Scientist: The target is an archaeal indole-3-glycerol-phosphate synthase, an enzyme of tryptophan biosynthesis, and our design is a 68-residue minibinder.

Target sequence: MINGKTVIAEVKTQSPFLFSSPKSWNELFDIANNFGDIISIHTDSCWGGSFNLLKKARKLTKKPILAKGLHKNNSEIEKSIELGADLVLVVGRLPHIHKEKCLIEPLNLKELKRIPEDFKVVWNSRDLSNGKMKKETFKDARKIWKG

Starting binder: DDDDDSGFAKNVIKEINRKLAAAKDRLLAQGKSPDEIAEALLELLRRELAKYGVDFDPDLKVIMDFFN

Computed backbone of the complex, before any changes:
Amino acid sequence: MINGKTVIAEVKTQSPFLFSSPKSWNELFDIANNFGDIISIHTDSCWGGSFNLLKKARKLTKKPILAKGLHKNNSEIEKSIELGADLVLVVGRLPHIHKEKCLIEPLNLKELKRIPEDFKVVWNSRDLSNGKMKKETFKDARKIWKG
Amino acid sequence: DDDDDSGFAKNVIKEINRKLAAAKDRLLAQGKSPDEIAEALLELLRRELAKYGVDFDPDLKVIMDFFN
Repeated sequence: MINGKTVIAEVKTQSPFLFSSPKSWNELFDIANNFGDIISIHTDSCWGGSFNLLKKARKLTKKPILAKGLHKNNSEIEKSIELGADLVLVVGRLPHIHKEKCLIEPLNLKELKRIPEDFKVVWNSRDLSNGKMKKETFKDARKIWKG
Repeated sequence: DDDDDSGFAKNVIKEINRKLAAAKDRLLAQGKSPDEIAEALLELLRRELAKYGVDFDPDLKVIMDFFN
């Protein structure tokens, strides 16, 4: 933690946007676990993740784990929690279960405005459809979201 | 193997810690505020981690209350 600010360290072995690490998941995890306050583990293969790696991460760290995935349905949310995730990313929708463990990632400001204030929200400045930075900024999102 | 993984990660961690400490010392000497120092150190950490595929996810701001 740097001056009280929380660091979420993401283990990313590849991405659909022209990134591929020459290092193993284990090597990247060790680095992430050293510097992160929260360890983010991908569950989708397009980012080099899996539910098996989530399970492995739970055994390797006592730090909070954020499961990063689309979590398209409630069964994926349940699976991530069962495997040890403390927080679950939910992209572009509002889940009806485990609200207290869900971080909602709106795709744009329109979606952000529709999220009830009792949800935990995260803003992603990167456009997941093309890998480029959004025109809508974190400052724009912060003006709307008072939590 | 595991030993190779351990050795590489340890060296990277040591190097990054050295860079962060040096940057902190420079920023303090420049009279930077705690917030300015924190922002600079977070950006340095993000850049160093990104080299290896450890994404700090600096565009993802988590509004969390880690209630005990």

Where does it sit?

Colleague: Its two helices lie against the target helix bearing Ile31 and Phe35, a short strand pairs with the target around Glu10, and its tail reaches toward target Trp123. All structures and binding outcomes here are computational estimates, with nothing measured.

Scientist: Would Asp57Asn/Ile63Met in the binder strengthen its grip?

Colleague: Yes, predicted binding strengthens, and this mutant becomes the template, our best design so far. In the strand, Asn57 gives up a salt bridge to target Lys68 but escapes the like charge of Glu10. In the tail, Ile63 touched target Arg142 and Trp145, while flexible Met63 lies among Val121, Trp123, Phe138, Ala141 and Trp145 and adds backbone hydrogen bonds. Either substitution could be responsible.

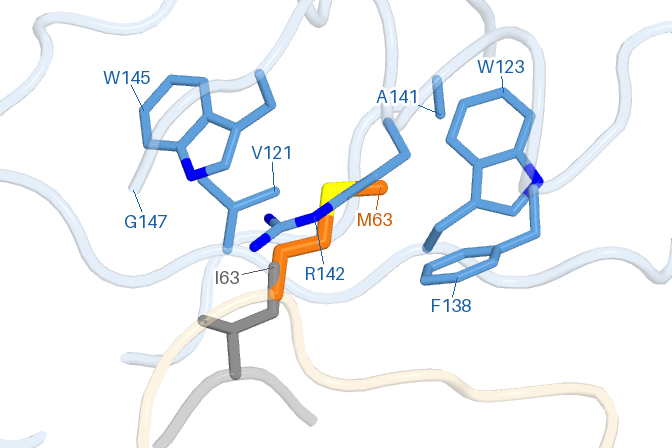
Ile63Met near Val121, Trp123, Phe138 and Trp145, with the old side chain gray, the new one orange and target residues blue. In every panel, a dashed line is a polar contact in that particular model; the discussion ignores those that don't recur across predictions.

Scientist: How would you characterise the impact of Asp4Glu/Leu60Phe on the bound state?

Colleague: It is essentially unaltered in the prediction, so the template stays. Either acid at position 4 only grazes the target. In the tail, Phe60 keeps leucine's contacts with target Val122 and Asn124 and also reaches Lys68 and Leu89, without evident benefit.

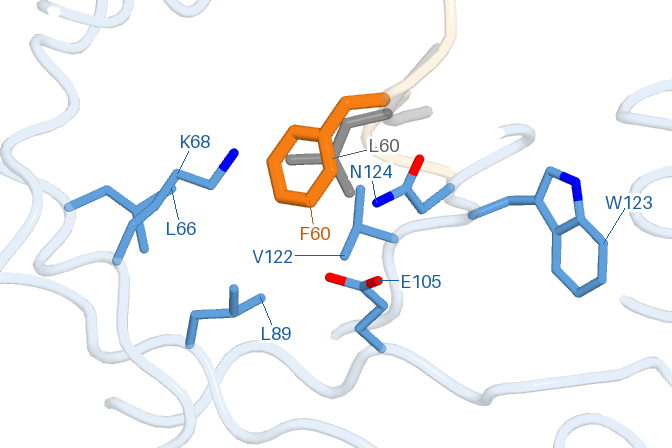
Leu60Phe beside target Lys68, Leu89, Val122 and Asn124.

Scientist: Suppose Leu42Phe/Lys61Tyr were present. Would this be a poorer binder?

Colleague: Yes, it is predicted to be poorer. In the second helix, Phe42 trades leucine's contacts with target Ile2 and Lys5 for Val7. Tyr61 keeps lysine's backbone bond to target Trp123 and its packing against Phe138. The ring at 42 may fit badly, but its effect isn't isolated.

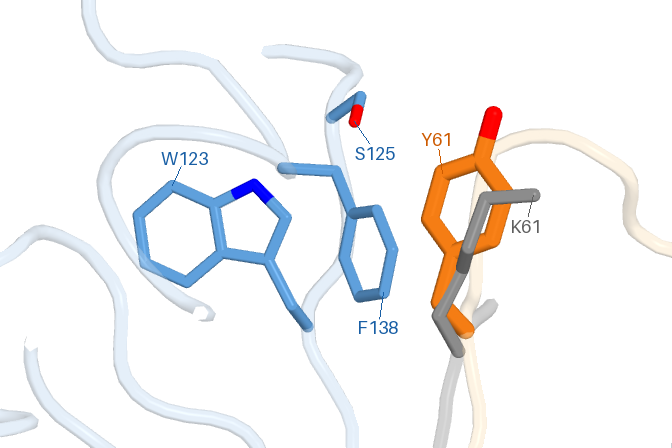
Lys61Tyr near target Trp123, Ser125 and Phe138.

Scientist: Would Met64Val tighten the grip?

Colleague: No, the modelled grip weakens. This tail methionine rested against target Lys120, whereas valine touches Val122 and forms a backbone hydrogen bond with Trp123. Those contacts don't explain the decline.

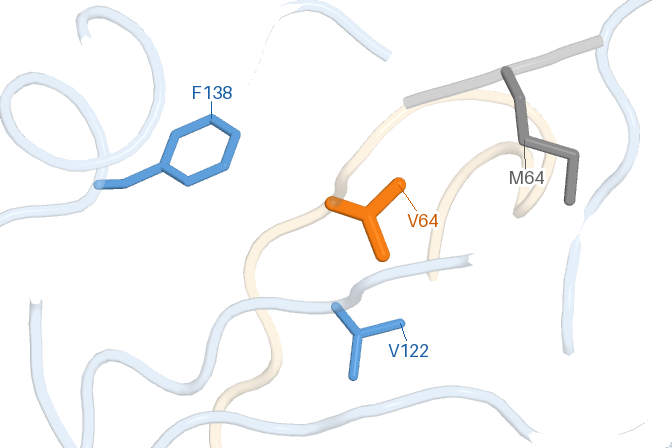
Met64Val near target Val122 and Phe138, with the old binder laid onto the new pose.

Scientist: What does Asp59Ser do to the bound state?

Colleague: It is predicted to destabilise it. Asp59, early in the tail, had a salt bridge to target Arg126, a backbone bond to Ser125 and contact with Met133. The pose shifts, and Ser59 bonds to the backbone of target Thr6 instead. The charge may have helped hold the tail in this arrangement.

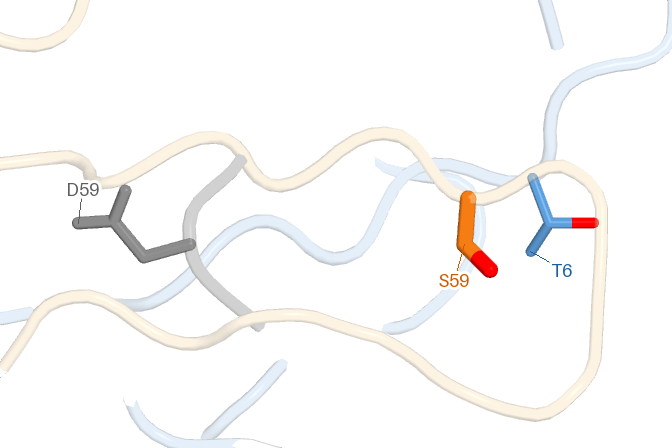
Asp59Ser near target Thr6, with the old binder laid onto the new pose.

Scientist: With Phe8Glu/Ala9Tyr, would the binder be poorer?

Colleague: Yes, poorer by prediction. In the first helix, Phe8 lay against target Lys23 and Glu27. Glu8 forms a salt bridge with the former but brings negative charge near the latter. Tyr9 presses on target Glu27 and Asp30, which alanine only brushed. These gains may not repay the lost phenylalanine packing.

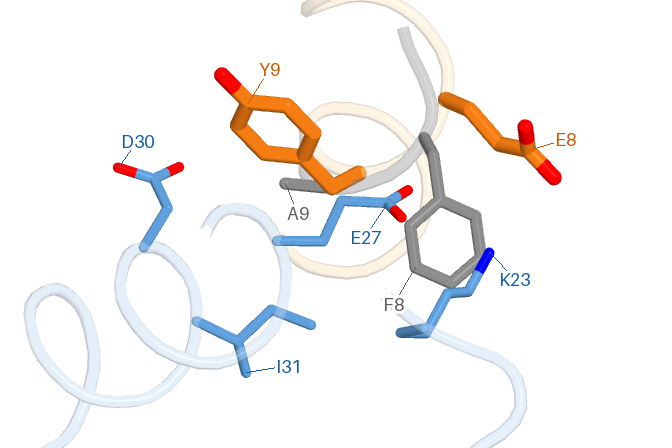
Phe8Glu/Ala9Tyr beside target Lys23, Glu27, Asp30 and Ile31.

Scientist: Would Leu49Trp/Asp55His strengthen the hold?

Colleague: No, predicted binding is far weaker, and no reliable bound arrangement emerges. Leu49, in the second helix, sat against target Phe35, and Asp55, in the strand, formed a salt bridge with target Lys12. Crowding by tryptophan and loss of the negative charge are both plausible causes.

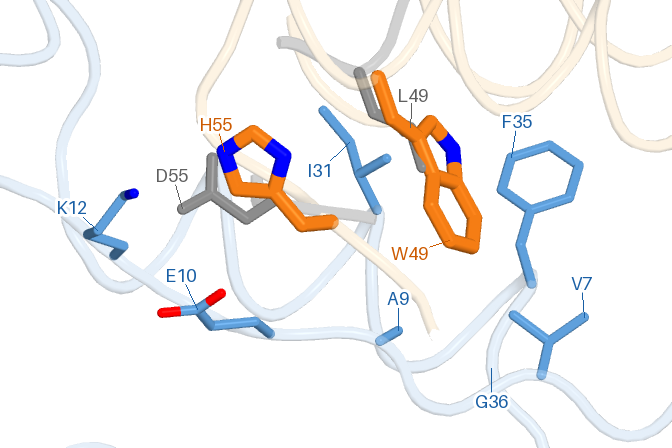
Leu49Trp/Asp55His near target Glu10, Lys12, Ile31 and Phe35.

Scientist: How does Leu42Glu/Asn57Asp affect the complex?

Colleague: The modelled complex is destabilised. Glu42 swaps packing on target Ile2 and Lys5 for a salt bridge with Lys5. Asp57 restores the bridge to target Lys68, along with the like charge near Glu10. Added salt bridges needn't pay, perhaps because charged groups must shed water to form them.

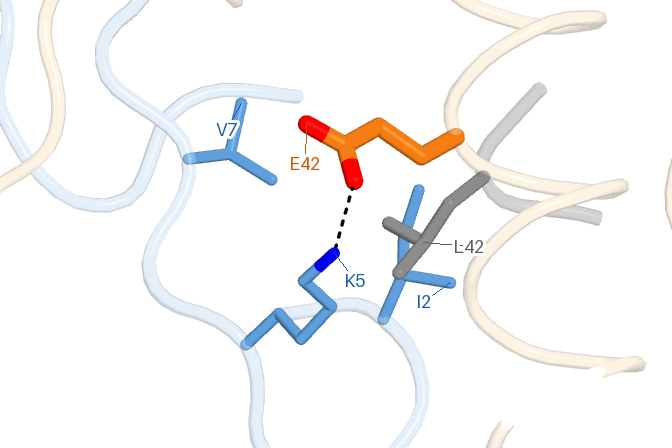
Leu42Glu beside target Ile2, Lys5 and Val7.

Scientist: Suppose we had Ile16Val. A poorer binder?

Colleague: No, a far better one in the prediction, and it becomes the template, keeping Asn57 and Met63. Both side chains touch target Phe35 from the first helix, but with one carbon fewer the pose shifts. Binder Leu20 now reaches Phe35, and binder Lys24 and the Pro34 backbone hydrogen-bond to target Asn3. Binder Ala38 leaves Asn3, and Leu42 leaves Ile2 and Lys5. I infer that the smaller residue lets the helices settle better.

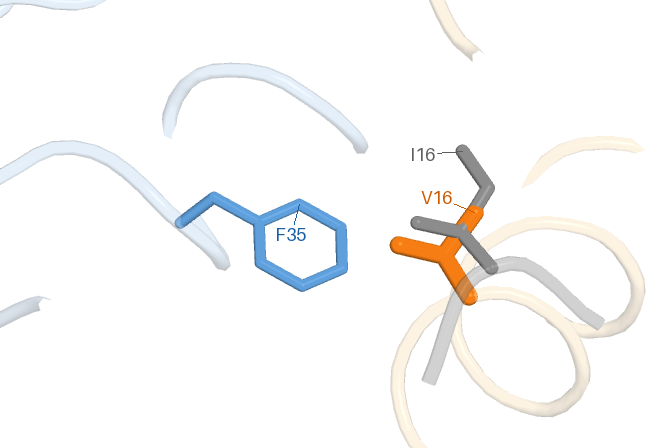
Ile16Val against target Phe35.

Scientist: Would Ala38Thr strengthen the grip of this template?

Colleague: No, the computed grip weakens. In the second helix, threonine keeps alanine's contact with target Lys5 and adds a hydrogen bond to Asn3. But the pose shifts, taking binder Leu20 off target Phe35 and binder Leu42 off Val7. The extra bulk may disturb the helices' seating.

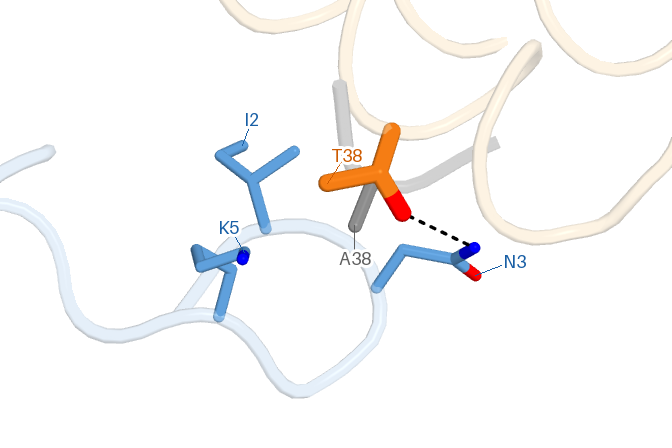
Ala38Thr near target Ile2, Asn3 and Lys5.

Scientist: How would you characterise Met64Val on the current template?

Colleague: This time the predicted bound state is about unaltered, and the template stays. Met64 here already touches target Val122 and bonds to the Trp123 backbone. Valine keeps both, though it loses Ile8. A substitution's cost can evidently depend on its background.

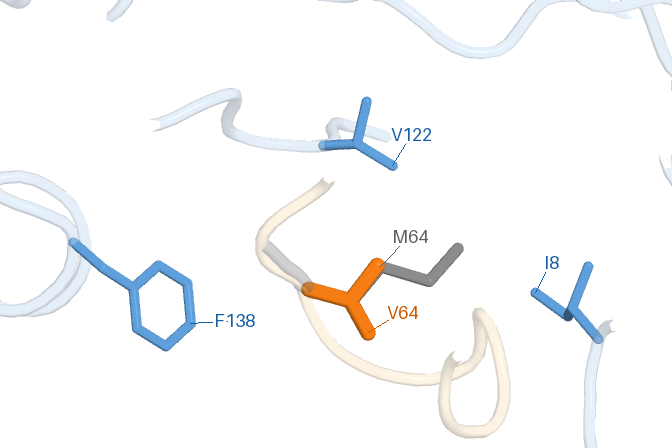
Met64Val near target Ile8, Val122 and Phe138.

Scientist: Would Asp55Ser make it a poorer binder?

Colleague: Yes, much poorer, according to the prediction. Serine keeps the strand's backbone bond to target Glu10 and removes the like charge there, but forfeits the Lys12 salt bridge. Binder Leu20 and Lys24 also lose target Phe35 and Asn3. That bridge seems worth more than the repulsion costs.

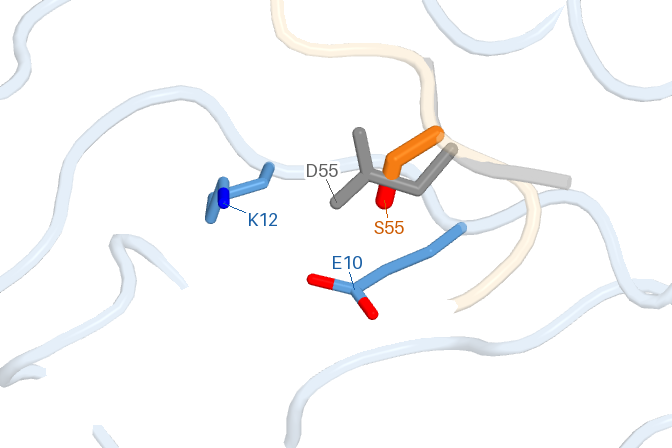
Asp55Ser beside target Glu10 and Lys12.

Scientist: Would Phe66Trp improve the grip?

Colleague: No, predicted binding stays roughly where it was, so we keep phenylalanine. It lies against target Lys68, Val122 and Asn124. Tryptophan extends to target Leu66, Leu89 and Leu103 and hydrogen-bonds to Glu105, but drops a backbone bond to Ser125. This tail position apparently accepts a larger ring without rewarding it.

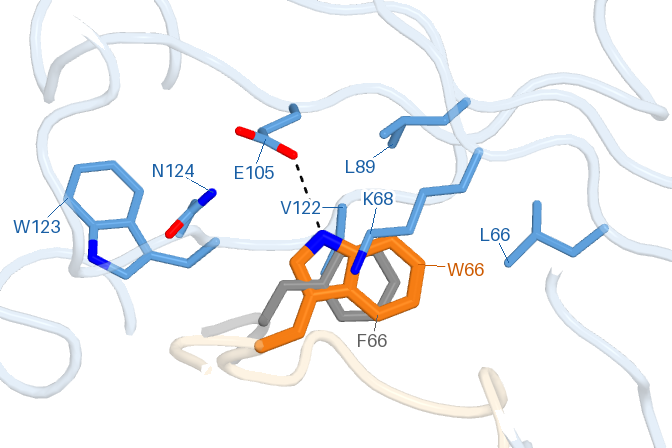
Phe66Trp among target Leu66, Lys68, Leu89, Glu105 and Val122.

Scientist: What is the impact of Ala38Thr/Met64Val on the bound state?

Colleague: It is strongly destabilised in the model. Thr38 again adds a hydrogen bond to target Asn3, and Val64 loses target Ile8. Singly on this template, threonine was unfavorable and valine about neutral. The contacts don't explain why the pair costs so much.

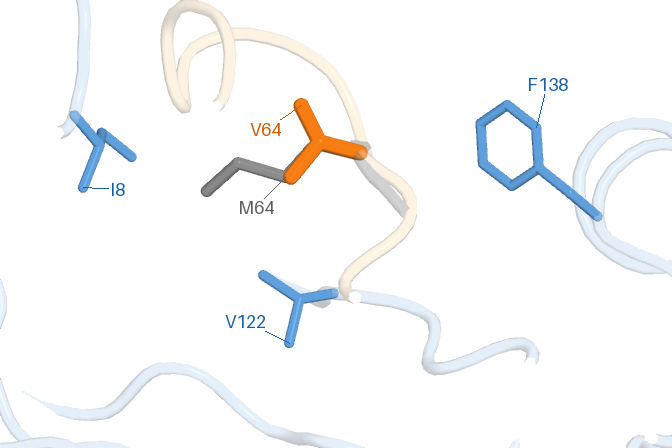
Met64Val near target Ile8, Val122 and Phe138.

Scientist: Suppose Ala38Thr/Asp55Ser were present. Poorer?

Colleague: Yes, it is expected to bind far more poorly. Thr38 bonds to target Asn3, but binder Lys24 and Pro34 lose their bonds to it, and binder Leu20 leaves target Phe35. Ser55 again lacks the bridge to target Lys12. Each substitution was also unfavorable alone.

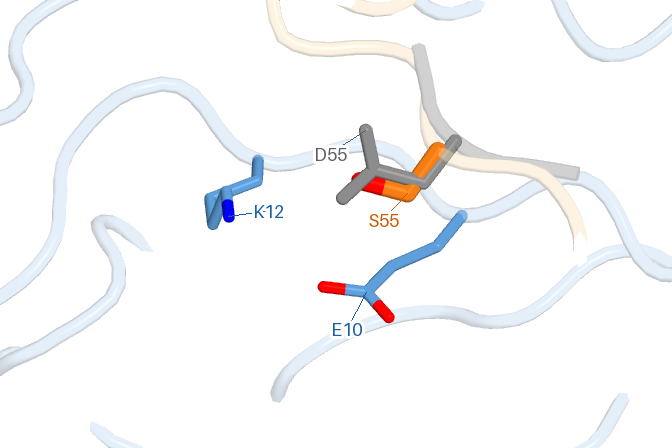
Asp55Ser next to target Glu10 and Lys12.

Scientist: Would Val12Glu strengthen binding?

Colleague: No, predicted binding weakens greatly. Val12, in the first helix, covered target Ile31. Glutamate instead forms a salt bridge with target Lys23, close to negatively charged Glu27, while binder Phe8 loses Lys23 and binder Leu20 loses Phe35. A charge appears to be a poor replacement for that nonpolar contact.

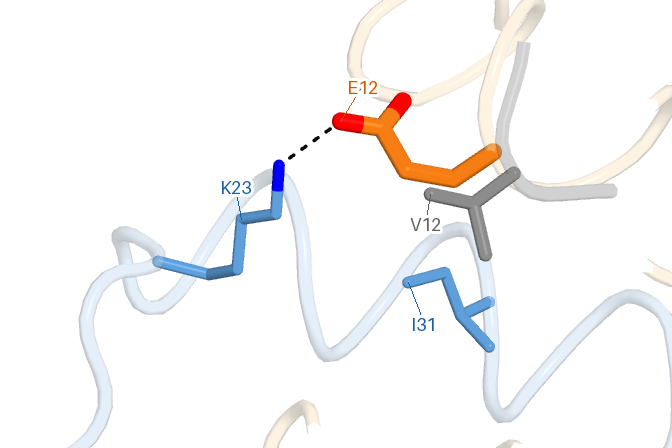
Val12Glu near target Lys23 and Ile31.

Scientist: How does the bound state respond to Phe8Ala/Met64Gly?

Colleague: It is predicted to be much less stable. Phe8 covered target Lys23, Glu27 and Ile31, whereas alanine only skims Glu27. Gly64 holds no lasting contact, giving up target Ile8, Val122 and the Trp123 backbone bond. Both remove packing, and glycine may loosen the tail, but their shares can't be separated.

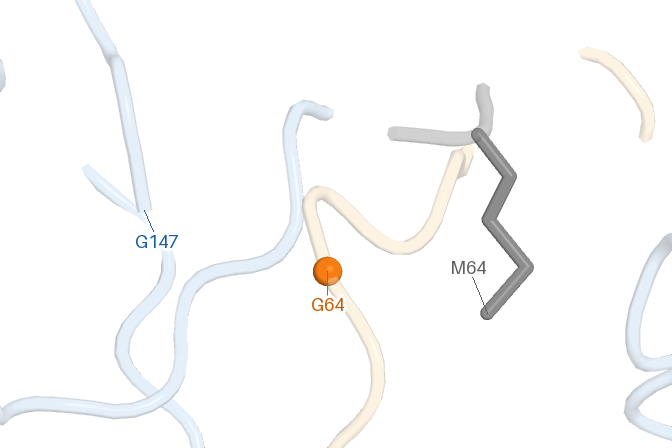
Met64Gly near target Gly147, with the old binder laid onto the new pose.

Scientist: With Leu49Ile, would it be a poorer binder?

Colleague: Yes, far poorer in the prediction. Both isomers touch target Ile31 and Phe35, so the local contacts don't explain it. In the tail, binder Phe66 and Phe67 lose target Ser125, and Phe67 also loses Met133. Isoleucine branches closer to the backbone, which might suit this helix position less well.

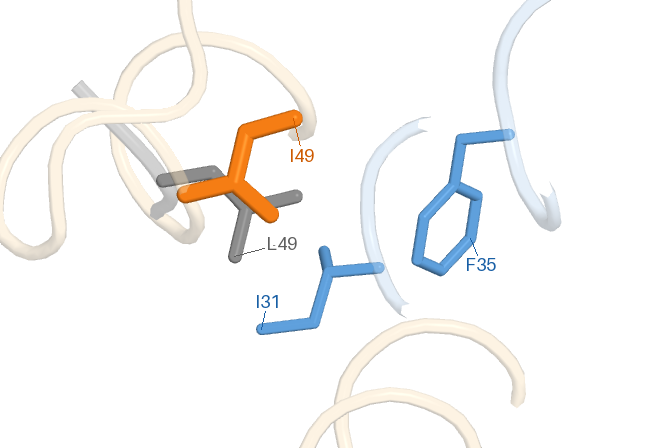
Leu49Ile against target Ile31 and Phe35.

Scientist: Would Met64Val/Phe66Trp strengthen the grip?

Colleague: No, modelled binding is about the same, as with each alone on this template. Both keep their backbone bonds to target Trp123. Val64 loses target Ile8 and Val122, while Trp66 gains Leu66 and Leu89 but loses Asn124 and Ser125. The retained backbone pairing may explain the tolerance.

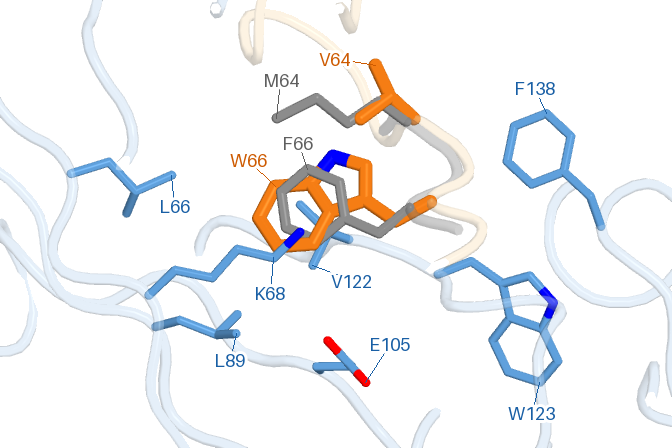
Met64Val/Phe66Trp near target Leu66, Lys68, Leu89, Val122 and Trp123.

Scientist: Which design is best overall?

Colleague: The one carrying Ile16Val/Asp57Asn/Ile63Met. It is predicted to bind far better than the start, with a confidently modelled interface.

Final binder: DDDDDSGFAKNVIKEVNRKLAAAKDRLLAQGKSPDEIAEALLELLRRELAKYGVDFNPDLKVMMDFFN

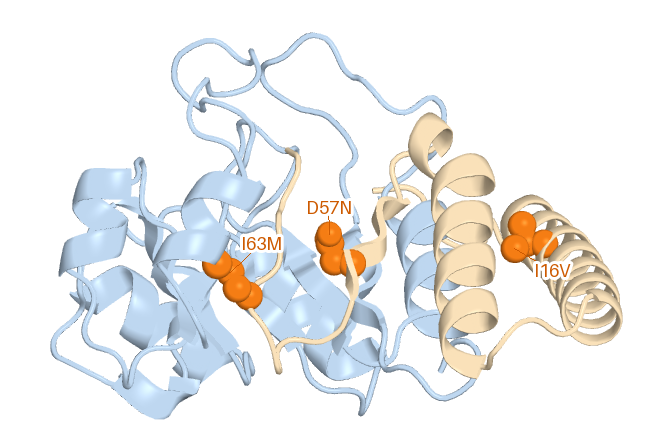
The whole final complex, with the target pale blue, the binder pale orange and side chains that differ from the start as orange spheres.

Scientist: So what does this target want from a binder?

Colleague: The predictions favor closely fitted nonpolar side chains over target Ile31 and Phe35: binder Val12, valine rather than isoleucine at 16, Leu20, and leucine at 49. Phe8 probably helps too, though it was only changed in pairs. Near target Lys5, they prefer alanine to threonine at binder position 38.

Along the strand, they favor backbone pairing and an aspartate at 55 for target Lys12. Neutral Asn57 and Met63, which lies among target Trp123, Phe138 and Trp145, are favored as a pair. Keeping Asp59 is prudent, although it was tested only before the tail rearranged. In the final template, binder positions 64 and 66 pair with the target Trp123 backbone and tolerate valine and tryptophan without gain.

The predictions argue against trading nonpolar packing for salt bridges, stripping side chains from the interface, or adding a hydrogen bond at the expense of the helices' fit.